# Engineering a minibinder against an LprI-like protein

The target was a lysozyme inhibitor LprI-like N-terminal domain-containing protein from Gammaproteobacteria.

Target sequence: MIKQTILGCSLLLVSATALAGGCDNPRNAYDRTYCASLEMVQLDQELNVEYKKVMALLNQQQKQTLKQSQLQWLQSRDNECSDGSRLFLECSNKTMQSRINFLKSVERECKSTGCDSNKLAQQQ

Starting binder sequence: QVEVDLEAAERFSSSISYEELLELLRRFAEAVERLSGEEKERAFMAFIERVVALLFEMSRRRFEEQ

Co-folded model of the target and the binder:
Amino acid sequence: MIKQTILGCSLLLVSATALAGGCDNPRNAYDRTYCASLEMVQLDQELNVEYKKVMALLNQQQKQTLKQSQLQWLQSRDNECSDGSRLFLECSNKTMQSRINFLKSVERECKSTGCDSNKLAQQQ
Amino acid sequence: QVEVDLEAAERFSSSISYEELLELLRRFAEAVERLSGEEKERAFMAFIERVVALLFEMSRRRFEEQ
């Protein structure tokens, strides 16, 4: 299907350049907002990939612990980065990057010294 | 057509892929370039907020299911 071809070298490489000068060099606040939304989609994908990687290392009880802290983290992100009618993309992206980094550190620890239940329970 | 595709994604959020969502954003950005001033800004912000809300709901469902 066409989507496999898109993942290759023809990944709509012009999409960033077609967006008002690309996301490496946004020209105005409008471009920055659009690029932040693209980043958010990519961060969500990365978050889910890393979450699944950690889950694959856990026993059933540990999976429930991580699931609970992940749901608590989602609620905390929504509370911190929303005012009830608007979501603040920069706030959300920052917290998502932080959670991804945390999950990567959990993955490293699980593969080396073992999965610590206290760490799995953290909302950071 | 972009609006129709977003409405479908909102109703069936578990069926849209990240690649499809990125394409919706690209198509929308292209479509609003034909607008100007306040209309462009309002349409863009409204669309982005809907995409963000969709992503948050998709993430919550995925984590709850695992």

Every structure and binding outcome here came from prediction rather than measurement.

## 1. Y18H/F63Y

Binder Y18, in helix 2, hydrogen-bonded to target D44 and touched Q45, while binder F63, in helix 3, lay against target L47, Y51, Q70 and L74. The Y18H/F63Y variant was predicted to bind more strongly than the start and became the working design.

H18 still bonded to target D44 and also reached V41 and the Q45 backbone, while Y63 hydrogen-bonded to target Q70. Either ring may have suited its partly polar surroundings better.

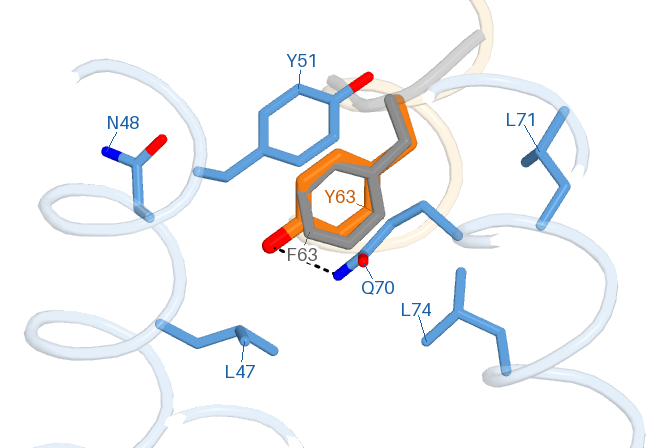
F63Y, with the old side chain gray, the new one orange, and target L47, N48, Y51, Q70, L71 and L74 blue. These views use one predicted model apiece and draw its polar contacts as dashes; the text goes by what most predictions agree on, which may be fewer bonds.

## 2. V2F/E7L/L55H

Binder V2 and E7, in helix 1, had no lasting target contacts, whereas L55, in helix 3, rested on target M40, V41 and D44. In the prediction, V2F/E7L/L55H looked like a worse binder than the working design and was dropped.

H55 hydrogen-bonded to target D44 but lost V41, and the other new residues stayed off the interface. A polar ring may have been a poor exchange for leucine's hydrophobic packing.

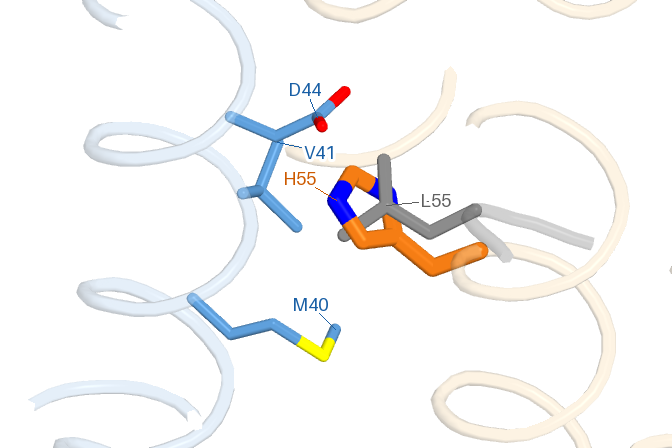
L55H beside target M40, V41 and D44.

## 3. L22W/R26F/F56W

In binder helix 2, L22 touched target L38, V41 and Q42, and R26 grazed target Y34. In helix 3, F56 covered target M40, R77 and L87. With L22W/R26F/F56W, predicted affinity decreased sharply, and the working design stood.

No reliable complex emerged. The larger tryptophans may have crowded the interface, but no single replacement could be blamed.

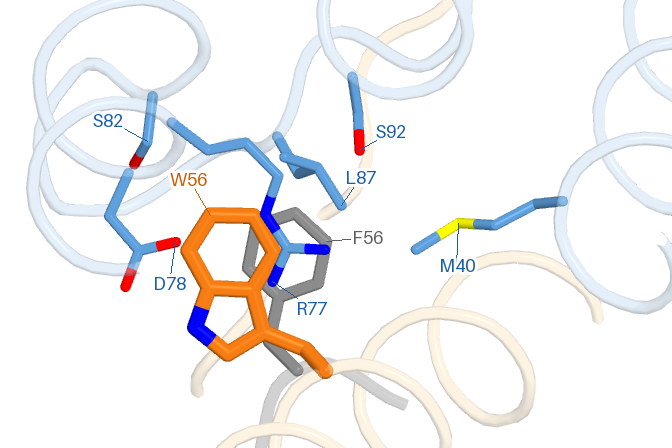
F56W with target M40, R77, D78, S82, L87 and S92.

## 4. Q66N

Q66, the binder's last residue, lay against target Y51. Computed affinity after Q66N improved, and the replacement joined the working design.

The shorter N66 only brushed target Y51, M55 and K67. Elsewhere, binder I48 and R60 gained packing on target S37 and L74, respectively, while hydrogen bonds to target N48 and Q70 disappeared. These mixed changes did not clearly explain the gain.

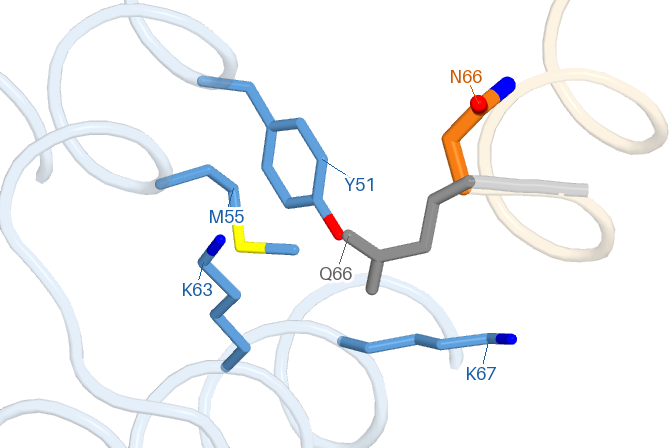
Q66N near target Y51, M55, K63 and K67.

## 5. F56L

The ring of binder F56 spanned target M40, R77, D78 and L87. The F56L variant was predicted to bind less strongly than the working design and was set aside.

L56 retained target M40 and L87 but fell short of R77 and D78, and binder S59 lost its hydrogen bond to target D44. In this background, the smaller side chain probably gave up packing without adequate compensation.

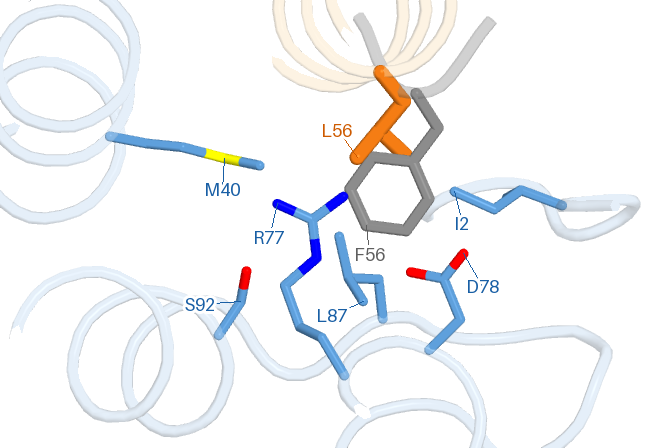
F56L with target I2, M40, R77, D78, L87 and S92.

## 6. L21M/V52I/R62W

Binder L21, in helix 2, touched target V41. In helix 3, V52 met target M40, L87 and L89, and R62 formed a salt bridge with target D44 and touched N48. As modelled, L21M/V52I/R62W looked like a better binder and became the working design.

The binder shifted on the target. M21 kept target V41, I52 added target S37, and W62 lay across target N48, Y51 and K52, while binder Y63 gained hydrogen bonds to target N48. Broader packing may have outweighed the lost salt bridge, although no replacement was tested alone.

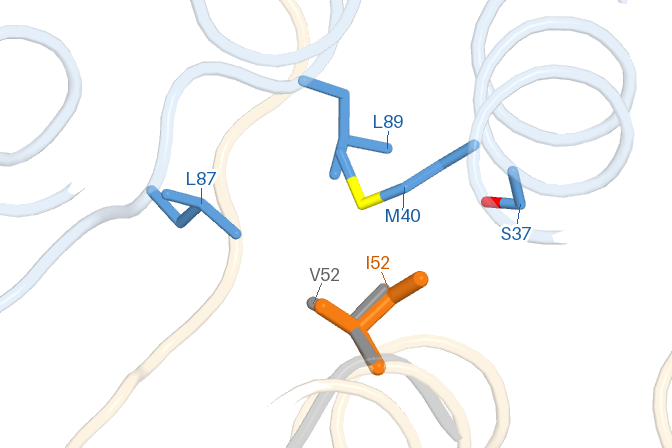
V52I among target S37, M40, L87 and L89.

## 7. E3F/H18F/E33W/Y63T

Binder E3 had no persistent partner, H18 hydrogen-bonded to target D44 and Q45, and E33, in helix 2, paired with target R27. Binder Y63 bonded to target N48 amid L47, Y51, Q70 and L74. With E3F/H18F/E33W/Y63T, predicted affinity fell far below that of the working design, and the variant was discarded.

The binder could not be placed with confidence. Removing the histidine's polar atoms, a salt bridge and the tyrosine ring together probably weakened several anchors at once.

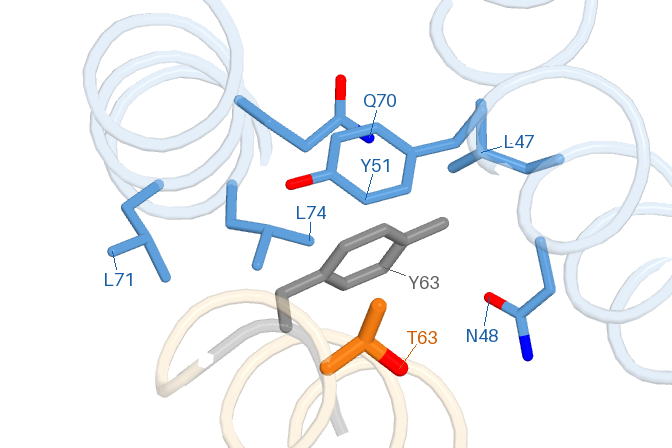
Y63T, laid onto the earlier design's pose, with target L47, N48, Y51, Q70, L71 and L74.

## 8. W62R/Y63F

Binder W62 covered target N48, Y51 and K52, and its neighbor Y63 hydrogen-bonded to target N48. Computed affinity after W62R/Y63F, which restored both starting residues, was reduced, so the working design stood.

R62 regained the salt bridge with target D44 but left Y51 and K52. F63 preserved the ring's packing but had no hydroxyl for hydrogen bonding. This suggested that the tryptophan and tyrosine pair suited the patch better, without separating their contributions.

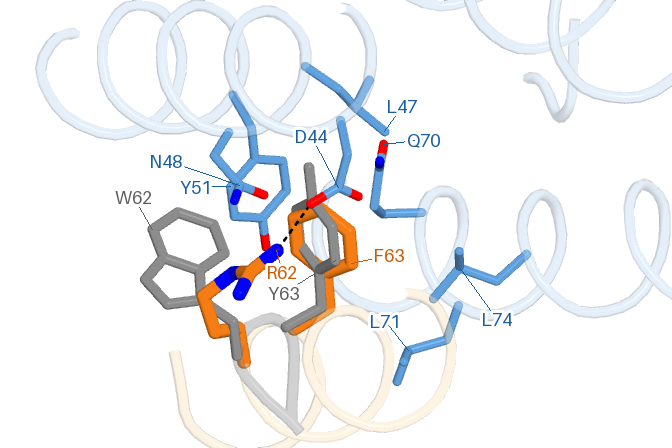
W62R/Y63F with target D44, L47, N48, Y51, Q70, L71 and L74.

## 9. E20Q/A29P/F47T

Binder A29, in helix 2, sat against target Y34, while binder E20 and F47 made no regular target contact. The E20Q/A29P/F47T variant was predicted to bind less strongly than the working design and was not kept.

P29 only skimmed target L19 and Y34, and binder I48 exchanged target S37 for Y34. The cause may have lain within the binder, since proline disrupts helical hydrogen bonding and threonine offers much less hydrophobic bulk than phenylalanine.

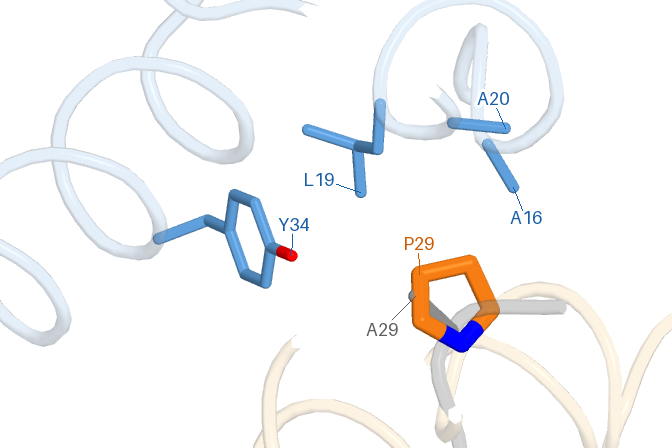
A29P, with the old binder laid onto the new pose, near target A16, L19, A20 and Y34.

## 10. E30M/S59F/W62H

Binder E30 had no steady partner. In helix 3, S59 hydrogen-bonded to target D44, and W62 rested on target N48, Y51 and K52. In the prediction, E30M/S59F/W62H looked like a far worse binder than the working design and was rejected.

No dependable binding arrangement was found. Phenylalanine could not reproduce serine's hydrogen bond and may have been too large for its place, while histidine offered less surface than tryptophan.

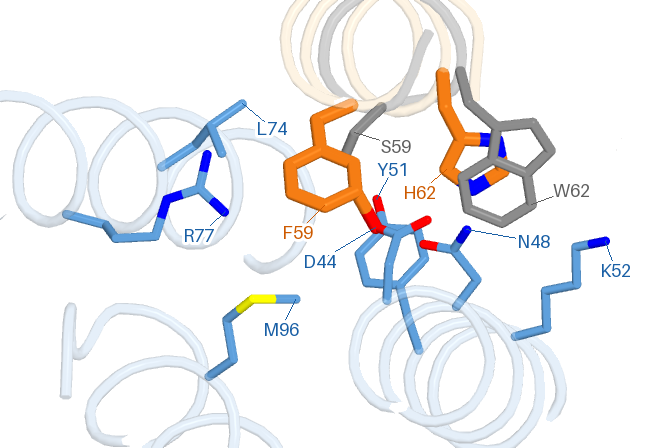
S59F/W62H with target D44, N48, Y51, K52, L74, R77 and M96.

## 11. L55F

Binder L55 nestled against target M40, V41 and D44. With L55F alone, predicted affinity decreased steeply, and the working design kept its leucine.

F55 lost target V41, as histidine had, and the adjacent binder F56 lost target M40. Hydrophobicity was apparently not enough here: a branched aliphatic side chain seemed to fit where flat rings did not.

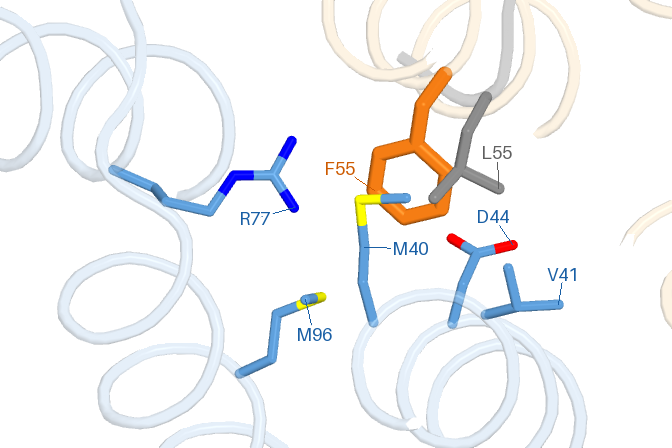
L55F beside target M40, V41, D44, R77 and M96.

## 12. E3Y/H18A

Binder E3, in helix 1, lacked a stable contact, whereas H18 packed against target V41, D44 and Q45 and hydrogen-bonded there. Computed affinity after E3Y/H18A was greatly reduced, and neither replacement was retained.

A18 touched only target Q45, while Y3 found target R86 and F88. Losing the histidine's packing and hydrogen bonds was the likelier cause, although an effect of Y3 could not be excluded.

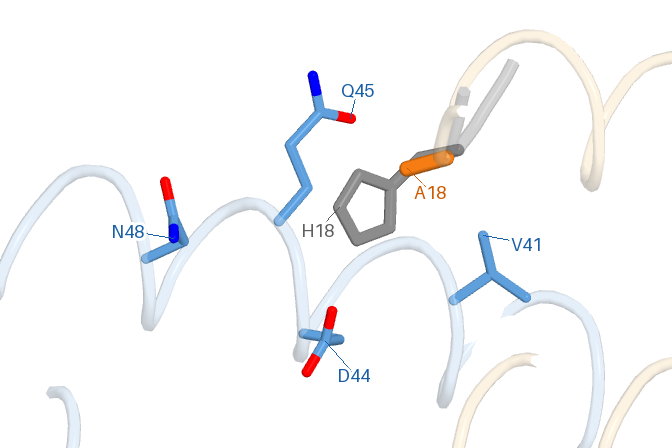
H18A facing target V41, D44, Q45 and N48.

## 13. H18Y/E41R/W62R/E64L

Binder H18 bonded to target D44 and Q45. Along helix 3, E41 grazed target Y30, W62 covered target N48, Y51 and K52, and the E64 backbone bonded to target K67. The H18Y/E41R/W62R/E64L variant was predicted to bind less strongly than the working design and was dropped.

Y18 lacked the bond to the target Q45 backbone, and R62 brought positive charge close to target K52. R41 remained marginal, and L64 kept its backbone bond while touching target L71. The changes at 18 and 62 offered the most plausible explanation.

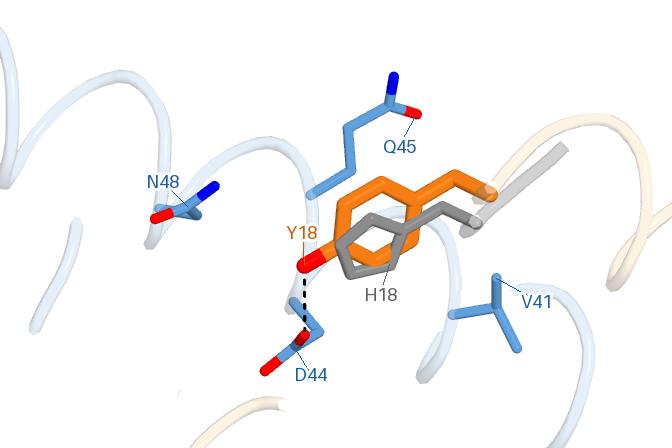
H18Y facing target V41, D44, Q45 and N48.

## 14. V4I/F56L/W62R

Binder V4, in helix 1, lay off the interface. F56 met target M40, R77 and L87, and W62 met target N48, Y51 and K52. As modelled, V4I/F56L/W62R looked like a worse binder, leaving the working design unchanged.

L56 touched only target M40. R62 paired with target D44, but binder Y63 lost its hydrogen bonds to target N48. Again, the salt bridge seemed unable to repay the contacts surrendered.

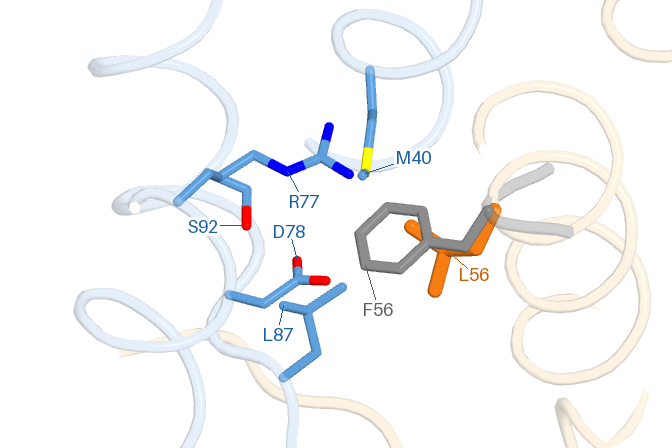
F56L with target M40, R77, D78, L87 and S92.

## 15. E7A/K40R/F44L/F56L

Binder E7 and K40 had no lasting target contacts. In helix 3, F44 lay on target Y30, T33 and Y34, and F56 on target M40, R77 and L87. With E7A/K40R/F44L/F56L, predicted affinity increased, and all four replacements entered the working design.

R40, also in helix 3, formed a salt bridge with target D31 despite the nearby positive R27. L44 kept only target Y34 and L56 only target L87, but binder M45 and I48 gained target Y30 and Y34, respectively. Because F56L alone had been unfavorable earlier, the salt bridge and repacking may have offset its cost.

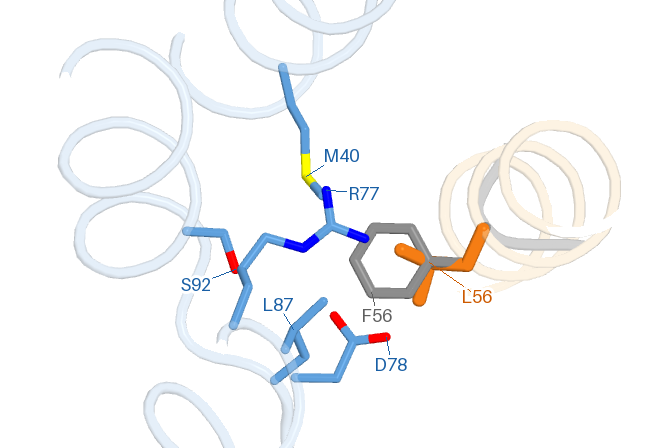
F56L beside target M40, R77, D78, L87 and S92.

## 16. W62K/Y63E

Binder W62 and Y63 together covered target L47, N48, Y51, K52, Q70, L71 and L74. Computed affinity after W62K/Y63E was greatly reduced, so the working design kept both rings.

K62 scarcely reached target N48, E63 retained only target L71 and L74, and binder E64 lost its backbone bond to target K67. Flexible, charged side chains probably could not replace the broad aromatic surfaces.

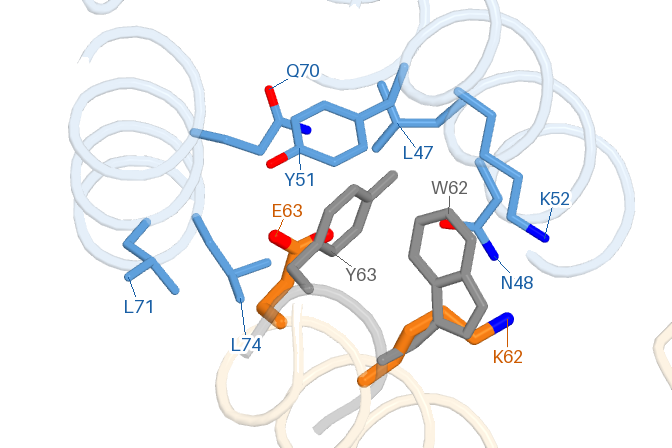
W62K/Y63E with target L47, N48, Y51, K52, Q70, L71 and L74.

## 17. L44W/I52Q/L56W

Binder L44 touched target Y34, I52 met target S37, M40 and L89, and L56 touched target L87. The L44W/I52Q/L56W variant was predicted to bind less strongly than the working design and was set aside.

The pose moved. W44 added target Y30, Q52 bonded to the target L87 backbone, and W56 bonded to target D78 while packing along S82, S85, R86 and L87. These gains perhaps failed to offset position 52 leaving target M40 and binder R40 losing its salt bridge.

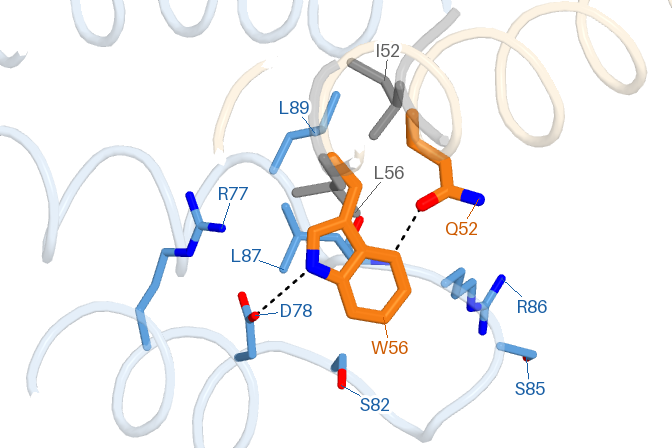
I52Q/L56W, with the old binder laid onto the new pose, near target R77, D78, S82, S85, R86, L87 and L89.

## 18. E23A

Binder E23, in helix 2, made no sustained target contact. In the prediction, E23A looked like neither a better nor a worse binder than the working design, and it was not adopted.

A23 likewise found no partner, suggesting that this side chain mattered little to the interface.

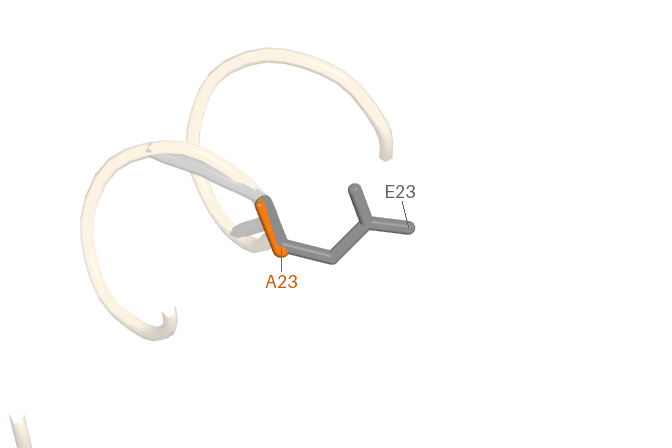
E23A, with the old binder laid onto the new pose and no target residue near enough to draw.

## The final design and what the predictions favored

The best design was variant 15, carrying E7A/Y18H/L21M/K40R/F44L/V52I/F56L/R62W/F63Y/Q66N. It was predicted to bind far better than the start, with a confidently modelled interface.

Final binder sequence: QVEVDLAAAERFSSSISHEEMLELLRRFAEAVERLSGEERERALMAFIERVIALLLEMSRRWYEEN

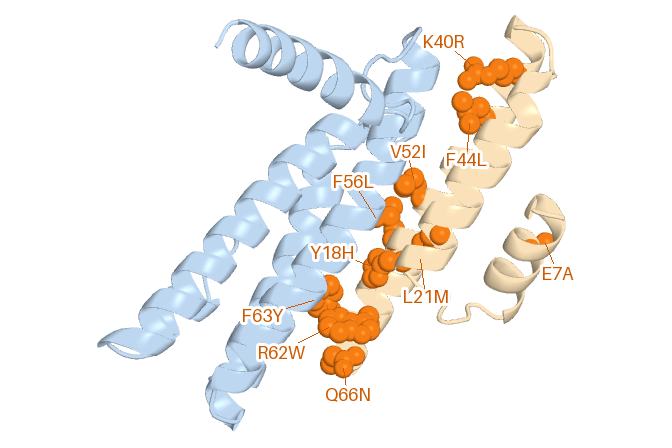
The final complex, with the target pale blue, the binder pale orange and side chains that differ from the start as orange spheres.

The predictions favored binder helices 2 and 3 lying along the target helix that includes Y30 through K52. At the center, nonaromatic hydrophobic side chains at binder 21, 22, 25, 48, 52 and 55 covered target S37, L38, M40 and V41. Leucine at 55 had the clearest individual support. Beside this patch, binder H18 and the small S59 supplied hydrogen bonds to target D44.

At one end, the predictions favored aromatic residues, with binder W62 and Y63 against target N48 and Y51 and the tyrosine also hydrogen-bonding. At the other, binder E33 and R40 complemented the charges of target R27 and D31. Binder position 56 preferred phenylalanine in isolation, although leucine was tolerated alongside other replacements.

The predictions disfavored rings at binder 55, along with variants that removed H18, put charges at 62 and 63, introduced proline at 29, or placed larger aromatics at 22, 56 or 59. Most of these replacements were made in combination, so their individual effects remained inferences.